# An antibody Fv against a bacterial HEAT repeat domain-containing protein

Target sequence: MPFLFGKKKPVSENETFVALMQLARRDPDFREQISAILSMDDFHRKSALNSITDNMRMQNAPKDLVRAMESLADDAVAERALELIKNAK

Starting Fv: VH: QVQLQQSGPELVRPGVSVKISCKGSGYTFTKFEMHWVKQSHAKSLEWIGVFDPKNGDTNYNQKFKGRATMTVDKSSSTAYMELARLTSEDSAIYYCARAGDNWPLLGSMAYWGQGTSVTVSS VL: DIVLTQSPASLAVSLGQRATISCRASESLNKNGYQFLNWFQQKPGQPPKLLISAVSHRESGVPARFIGSGSGTDFSLNIHPVEEDDTAMYFCQQASSSPQTFGGGTKLEIK

Structure prediction before any mutation:
Amino acid sequence: MPFLFGKKKPVSENETFVALMQLARRDPDFREQISAILSMDDFHRKSALNSITDNMRMQNAPKDLVRAMESLADDAVAERALELIKNAK
Amino acid sequence: QVQLQQSGPELVRPGVSVKISCKGSGYTFTKFEMHWVKQSHAKSLEWIGVFDPKNGDTNYNQKFKGRATMTVDKSSSTAYMELARLTSEDSAIYYCARAGDNWPLLGSMAYWGQGTSVTVSS
Amino acid sequence: DIVLTQSPASLAVSLGQRATISCRASESLNKNGYQFLNWFQQKPGQPPKLLISAVSHRESGVPARFIGSGSGTDFSLNIHPVEEDDTAMYFCQQASSSPQTFGGGTKLEIK
């Protein structure tokens, strides 16, 4: 057990978040949608993510996946996600 | 079919406020941003701001901040824009516009109301 | 604020010919390879109608003769062949930076 067990991992290191970014790397349509959202200003990024996650909940998407998508509203997480997607060449 | 129905023309005196409504139908009102735009004449379009009806977040053009107030009533699927301390320079057509769904429509103004004419006369 | 400068302010084009409308931004609209530059058509007594989003994406129902292009600070709308129904005002608009801003408009007339 890491002696940091009581701390949350940074969201960008979450296994579900990494899997979401790997999906973005492999699916061109999803990659373009996410990259465009992450390139918008804070207001529009948060608004777009709210719409997407609401639709995911209505479709009964796994809760971990919804939370990973919601985490992209955070500026640092969004920056890291763009970096991970760009390295998927 | 997305429709945005705006309130009717306003004739007002300088110094008062006007409140314009925009009722959305044919879509889930809280899923999409609502923009407000001023058109003073054929070549003058100005963005007033944008409202996220789900969480109440706003982003105003600084030119209108402090005078324009955007609100919504979720239960009636209606957006409002109130403009205070009117002068003759506020005489214009005011539009609401709903954002598009996904890239490449993100941040766009994809669906527009018919416009509300505001005339400020002394 | 990003200023969008359209040119020409008006043009008259013969039926079937090419109309070219320019939009120049005061700073780059590029955000990580994405450019939120849109084109609107407005006919008298009507609200603006979205024609093109994301520089070059035609909206549903917009004819293929409307072609948006450009990058960075220089963008254009090409209409070829021009038809009678194309008589309107045309505006570029950017959503890359807040506040969102519009170009000054271009009036297109068919001779």
């Amino acid at each position: 057990m890491p002696f940091l067990f009581g701390k949350k991992k940074p969201v960008s290191e979450n296994e579900t978040f990494v899997a979401l970014m790997q999906l973005a790397r492999r699916d061109p349509d999803f990659r373009e949608q996410i990259s465009a959202i992450l390139s918008m200003d804070d207001f529009h990024r948060k608004s777009a993510l709210n719409s997407i996650t609401d639709n995911m909940r209505m479709q009964n998407a796994p809760k971990d996946l919804v939370r990973a998508m919601e985490s992209l509203a955070d500026d640092a997480v969004a920056e890291r996600a763009l970096e991970l997607i760009k390295n998927a060449k | 079919q997305v429709q945005l129905q705006q309130s009717g023309p306003e004739l007002v005196r300088p110094g008062v406020s006007v409140k314009i409504s925009c009722k959305g139908s044919g879509y889930t009102f809280t899923k999409f941003e609502m923009h407000w735009v001023k058109q003073s004449h054929a070549k003058s379009l100005e963005w007033i701001g944008v409202f996220d009806p789900k969480n109440g977040d706003t982003n105003y053009n600084q030119k209108f901040k402090g005078r324009a107030t955007m609100t919504v009533d979720k239960s009636s699927s209606t957006a409002y824009m109130e403009l205070a301390r009117l002068t003759s320079e506020d005489s214009a057509i005011y539009y609401c516009a709903r954002a598009g769904d996904n890239w490449p429509l993100l941040g766009s103004m994809a669906y527009w109301g018919q416009g509300t004419s505001v005339t400020v006369s002394s | 604020d990003i200023v969008l400068t359209q040119s020409p302010a008006s043009l008259a084009v013969s039926l079937g010919q090419r109309a070219t409308i320019s939009c120049r931004a005061s700073e780059s609209l590029n955000k990580n390879g994405y450019q939120f530059l849109n084109w609107f058509q407005q006919k008298p007594g009507q609200p603006p109608k979205l024609l093109i989003s994301a520089v070059s994406h035609r909206e549903s129902g917009v004819p293929a003769r409307f072609i948006g292009s450009g990058s960075g600070t220089d963008f254009s709308l090409n209409i070829h062949p021009v038809e009678e129904d194309d008589t309107a005002m045309y505006f570029c608009q950017q959503a890359s930076s807040s506040p969102q801003t519009f170009g000054g408009g271009t009036k297109l007339e068919i001779k």

The site was largely helical. CDR-H3 and CDR-L1 covered target E32 to M40, while CDR-H1 and CDR-H2 met the next helix, from target F43 to D54. Numbering is sequential along each chain, and antibody residues are marked VH or VL. All structures and outcomes here were predicted by a model, and real binding may differ.

## Step 1: VL Y34L

VL Y34L was predicted to impair binding severely. This CDR-L1 tyrosine had lain against target E32, S35, A36 and S39 and hydrogen-bonded to the E32 backbone. The variant could not be placed reliably, but leucine was probably a poor substitute for a broad, flat ring.

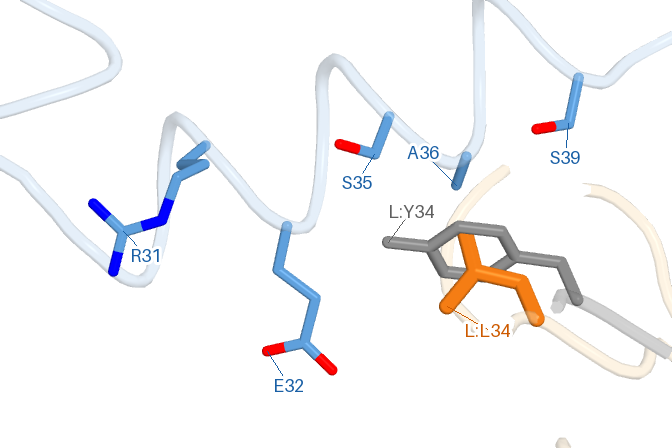
VL Y34L, with the old side chain gray, the new one orange, and target E32, S35, A36 and S39 blue. Only one of the repeated predictions is pictured each time, with dashes for its possible hydrogen bonds; a bond that most other predictions lack is treated as absent in the text.

## Step 2: VH K54R/L106F and VL N32D

Together, VH K54R/L106F and VL N32D were predicted to impair binding. The original residues had supplied, respectively, a salt bridge to target D54, nonpolar contact with target A36, I37 and M40, and a hydrogen bond to target S39. The new geometry was uncertain, and no single replacement could be blamed.

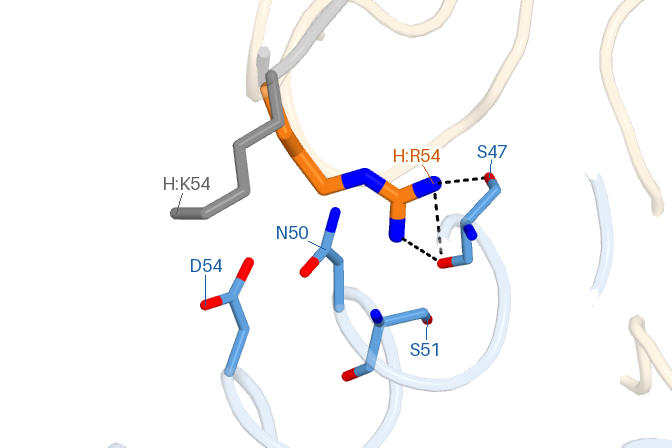
VH K54R beside target N50 and D54.

## Step 3: VH W103G

For VH W103G, the prediction was greatly impaired binding. The CDR-H3 tryptophan had covered target E32, Q33 and A36, with hydrogen bonds to the first two. No dependable complex emerged, though glycine presumably gave up that surface and loosened the loop.

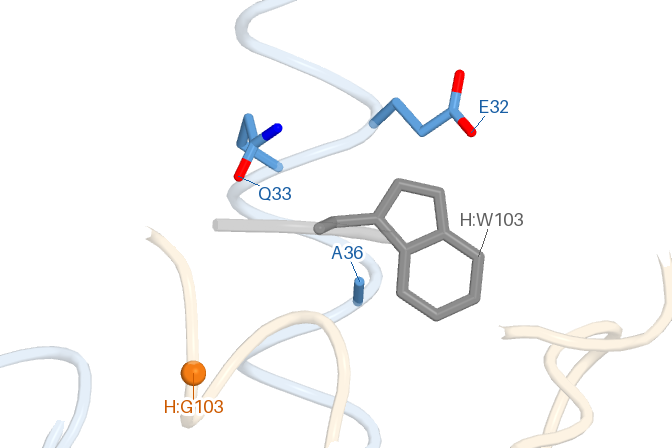
VH W103G, laid onto the earlier pose, with target E32, Q33 and A36.

## Step 4: VH V50T

VH V50T, in CDR-H2, was predicted to impair binding. Threonine still touched target F43, but its hydroxyl may have suited the ring less well than valine's methyl. VH E33 lost contact with that ring, and VH W103 shifted from target E32 toward M40, S47 and A48.

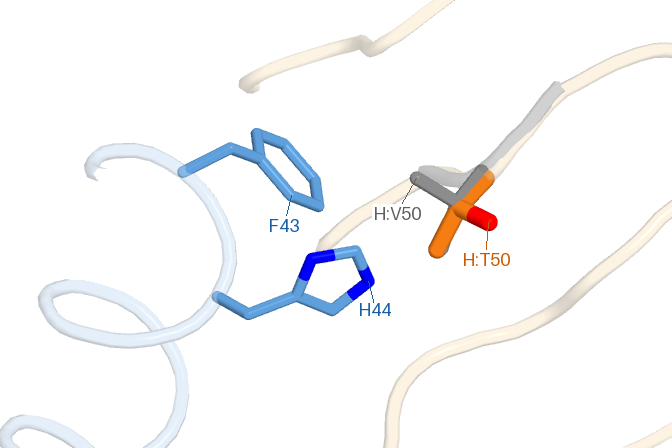
VH V50T with target F43 and H44.

## Step 5: VH V50A

VH V50A was predicted to improve binding and replaced the starting Fv as the best design so far. Alanine kept contact with target F43, while VH D52 reached target S47 and VL Y34 left target S39. A smaller nonpolar residue may have let CDR-H2 settle more comfortably.

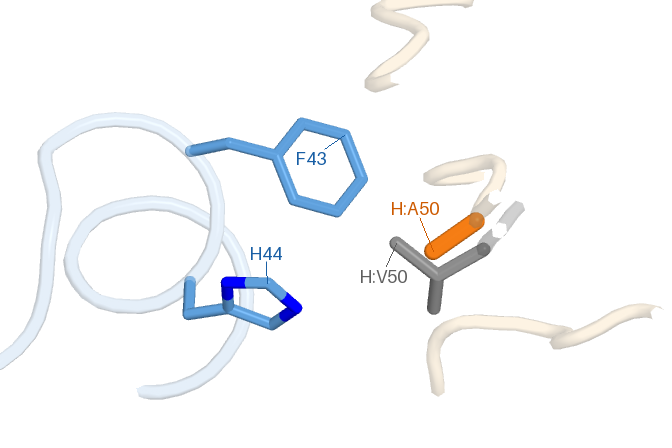
VH V50A with target F43 and H44.

## Step 6: VH D52R

With VH D52R, binding was predicted to improve, and the replacement was carried forward. Aspartate had rested against target F43 and S47. Arginine also reached target K46 and hydrogen-bonded to S47 and the F43 backbone. These gains apparently outweighed losses elsewhere, including the bond from VH W103 to target E32.

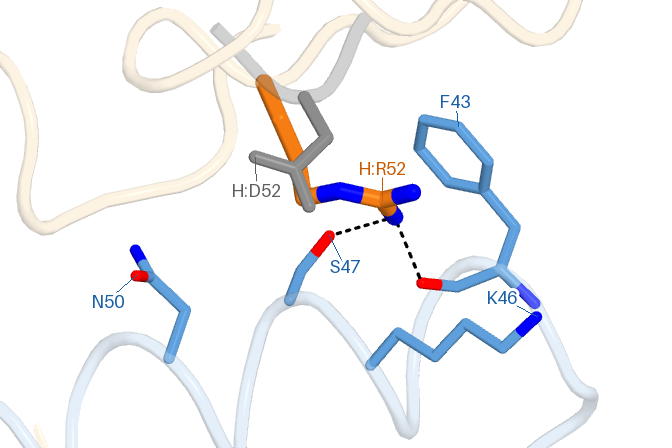
VH D52R among target F43, K46, S47 and N50.

## Step 7: VH R52N

VH R52N was predicted to impair binding sharply. Asparagine touched only target F43 and made neither of arginine's hydrogen bonds. Its shorter reach offered only a partial explanation, since aspartate is just as short.

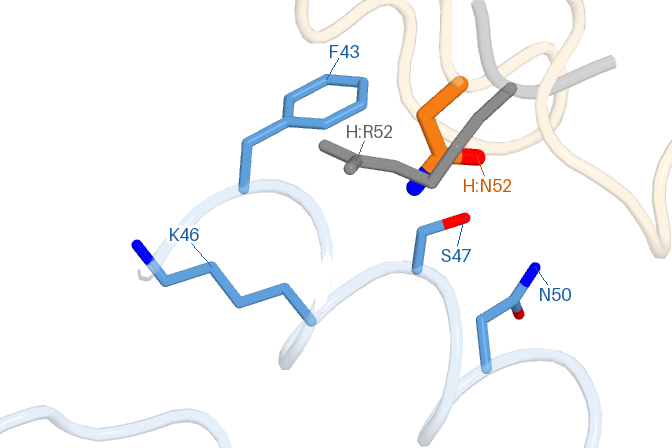
VH R52N among target F43, K46, S47 and N50.

## Step 8: VH K31N/K54N and VL F36V

The combination of VH K31N/K54N and VL F36V was predicted to impair binding greatly. Both VH positions lost hydrogen bonds to target N50, and valine failed to maintain phenylalanine's contact with target S39 and M40. Any of the three shortened side chains could have contributed.

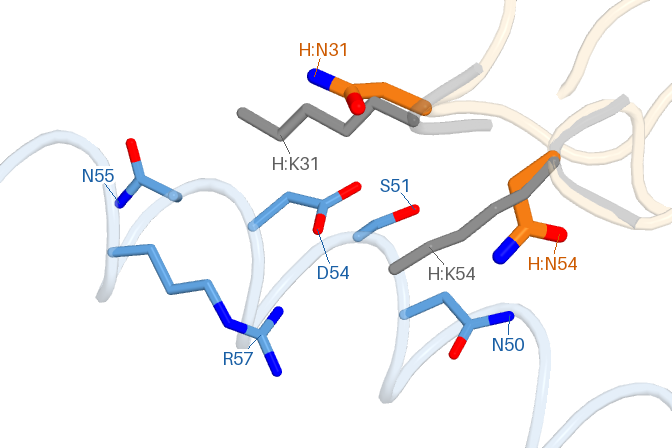
VH K31N/K54N near target N50, S51, D54 and R57.

## Step 9: VH R52F/D57F/T58S

VH R52F/D57F/T58S strongly impaired predicted binding and left the Fv's placement uncertain. VH D57 and T58 had only grazed target F43, whereas VH R52 had made hydrogen bonds that a phenylalanine side chain cannot form. That loss was a plausible but unproven cause.

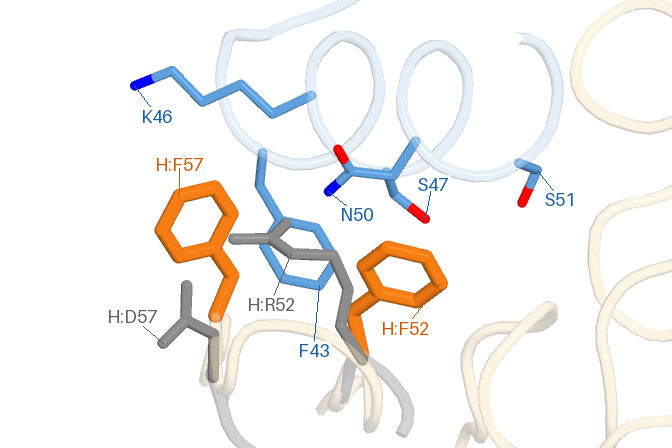
VH R52F/D57F near target F43, K46 and S47.

## Step 10: VL F36I

On its own, VL F36I was predicted to impair binding severely. The CDR-L1 ring had rested on target S39 and M40, but isoleucine found no lasting contact, and CDR-H1 lost backbone hydrogen bonds to target N50. Hydrophobicity without the ring's reach seemed insufficient.

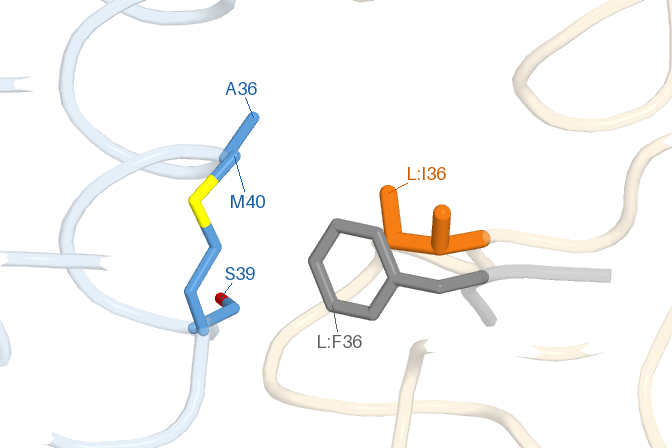
VL F36I beside target A36, S39 and M40.

## Step 11: VH A50E/N102D/L106I

VH A50E/N102D/L106I was predicted to impair binding by a wide margin. VH E50 hydrogen-bonded to target H44 but brought negative charge close to target D41. VH D102 made no stable contact, and VH I106 lost leucine's hold on target I37 and M40. Repulsion and poorer packing may both have mattered.

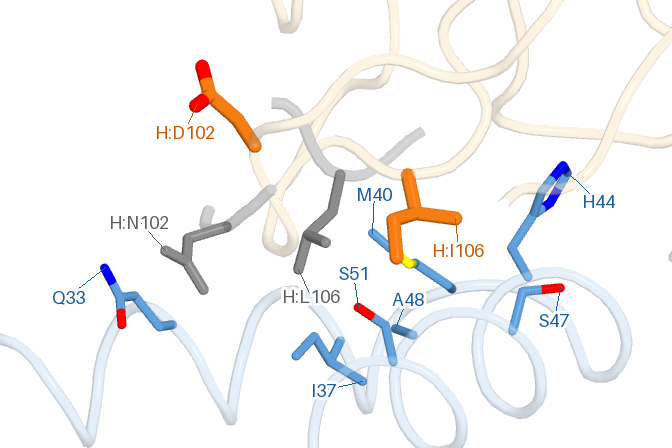
VH N102D/L106I with target Q33, I37, M40 and A48.

## Step 12: VH K31R/F51L and VL Y34F

VH K31R/F51L with VL Y34F was predicted to improve binding, and all three entered the best design so far. In CDR-H1, lysine had hydrogen-bonded only through its backbone. Arginine bonded to both the side chain and backbone of target S51 and extended to target N55. VH L51 stayed at the margin of the interface, while VL F34 kept the ring contacts without the bond to target E32. This step alone could not divide the credit.

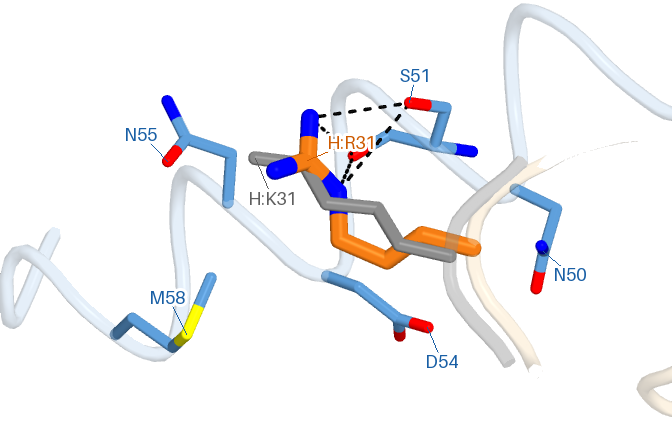
VH K31R with target S51, D54 and N55.

## Step 13: VH T30D/E33D and VL N32D

Introducing VH T30D/E33D and VL N32D was predicted to impair binding. VH D30 lost a backbone bond to target N50 and sat near the like charge of target D54. The shorter VH D33 kept its bond to target S47 but gave up F43 and H44. A salt bridge from VL D32 to target K86 apparently did not compensate.

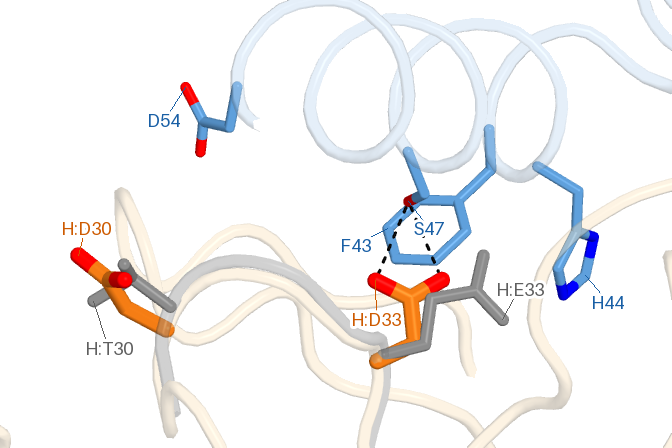
VH T30D/E33D with target F43, H44, S47 and D54.

## Step 14: VL F34Y

The reversal VL F34Y left predicted binding essentially unchanged, so phenylalanine stayed. Tyrosine added a hydrogen bond to the target E32 backbone and contact with target S39, to no clear benefit. The ring thus seemed more important than its hydroxyl, and the gain in step 12 probably came from the VH pair.

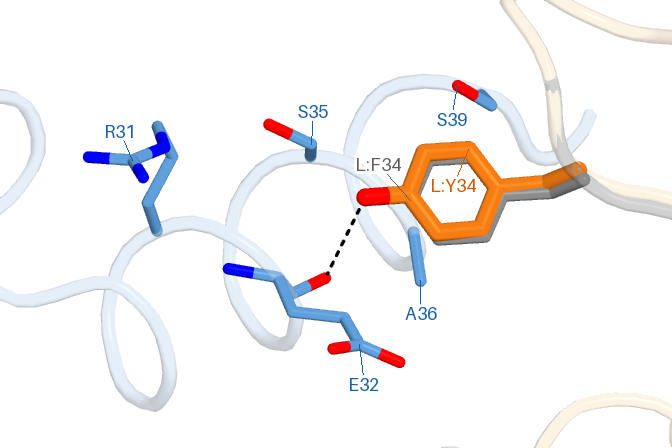
VL F34Y against target E32, S35, A36 and S39.

## Step 15: VH R52D

VH R52D made little difference to predicted binding, and arginine was retained. Aspartate lacked arginine's bonds to target F43 and S47, but it touched both and bonded to target N50, while VH A50 regained contact with target F43. These alternatives may explain why arginine's earlier advantage vanished in this background.

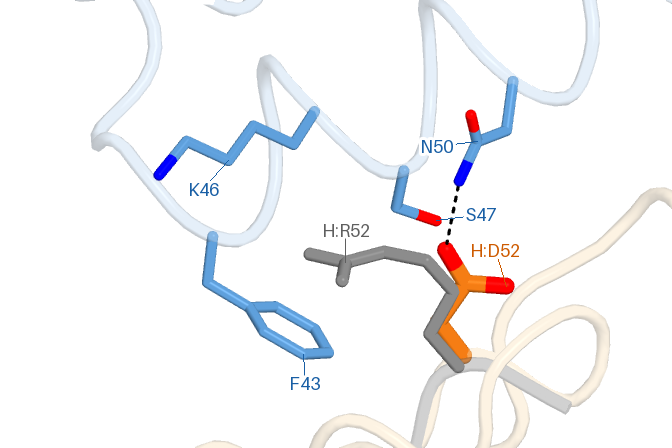
VH R52D among target F43, K46, S47 and N50.

## Step 16: VH A50M/R52Y and VL F34Y

VH A50M/R52Y with VL F34Y was predicted to impair binding greatly. Methionine lay against target F43 and H44, and VH Y52 met target F43, S47 and N50 without hydrogen bonds. Because VL F34Y alone had been neutral, added bulk or lost bonding in CDR-H2 was the likelier cause.

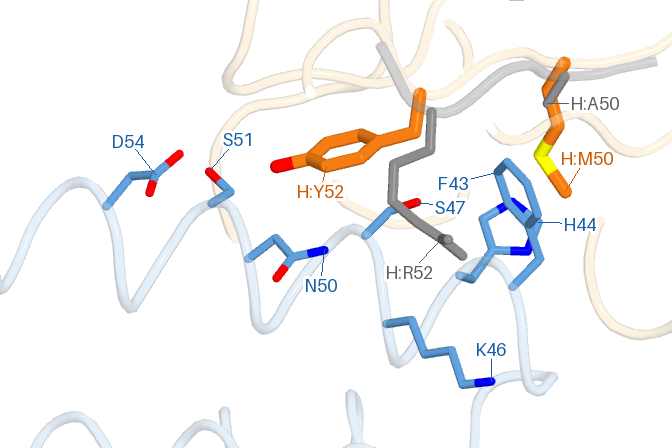
VH A50M/R52Y with target F43, H44, S47 and N50.

## Step 17: VL S98T

VL S98T was predicted to leave binding about the same and was not kept. The CDR-L3 serine had only brushed target D41, whereas threonine hydrogen-bonded to it. Such a bond may do little more than replace one to water.

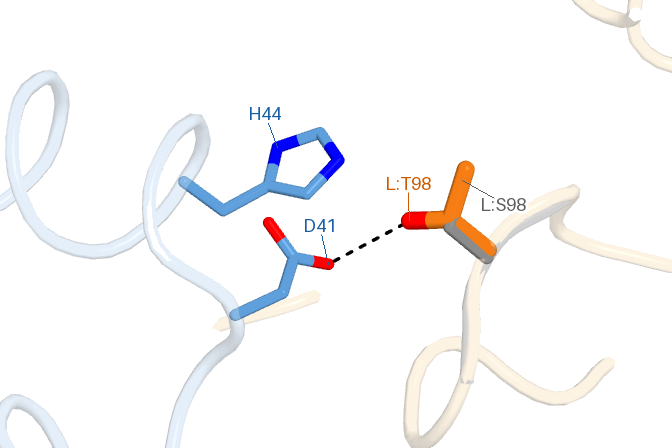
VL S98T near target D41 and H44.

## The resulting design

The best design overall carried VH K31R/V50A/F51L/D52R and VL Y34F. It had a confidently modelled interface and was predicted to bind far better than the starting Fv.

Final sequences: VH: QVQLQQSGPELVRPGVSVKISCKGSGYTFTRFEMHWVKQSHAKSLEWIGALRPKNGDTNYNQKFKGRATMTVDKSSSTAYMELARLTSEDSAIYYCARAGDNWPLLGSMAYWGQGTSVTVSS VL: DIVLTQSPASLAVSLGQRATISCRASESLNKNGFQFLNWFQQKPGQPPKLLISAVSHRESGVPARFIGSGSGTDFSLNIHPVEEDDTAMYFCQQASSSPQTFGGGTKLEIK

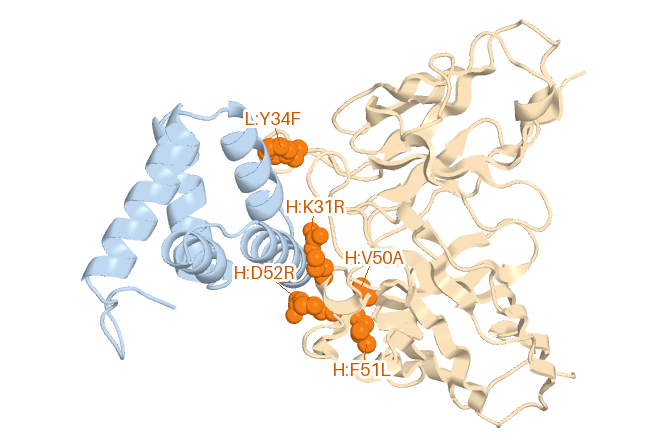
The whole final complex, with the target pale blue, the Fv pale orange and the replaced side chains as orange spheres.

## What this target wants from a binder

Along target E32 to M40, the predictions favored broad aromatic surfaces: tryptophan at VH 103, phenylalanine at VL 36, and phenylalanine or tyrosine at VL 34. VH L106 added nonpolar contact, though it was never varied alone.

Around target F43, they favored a small nonpolar residue at VH 50 and arginine at VH 52, where aspartate did equally well in the final background. The preferred design also had long polar side chains, with VH E33 bonding to target H44 and S47 and VH R31 to target S51, although neither contribution was isolated.

The predictions argued against removing the three aromatic side chains, and against threonine at VH 50 or asparagine at VH 52. Combined replacements warned, less conclusively, against bulk at VH 50, rings at VH 52, and new acidic groups beside target D41 or D54.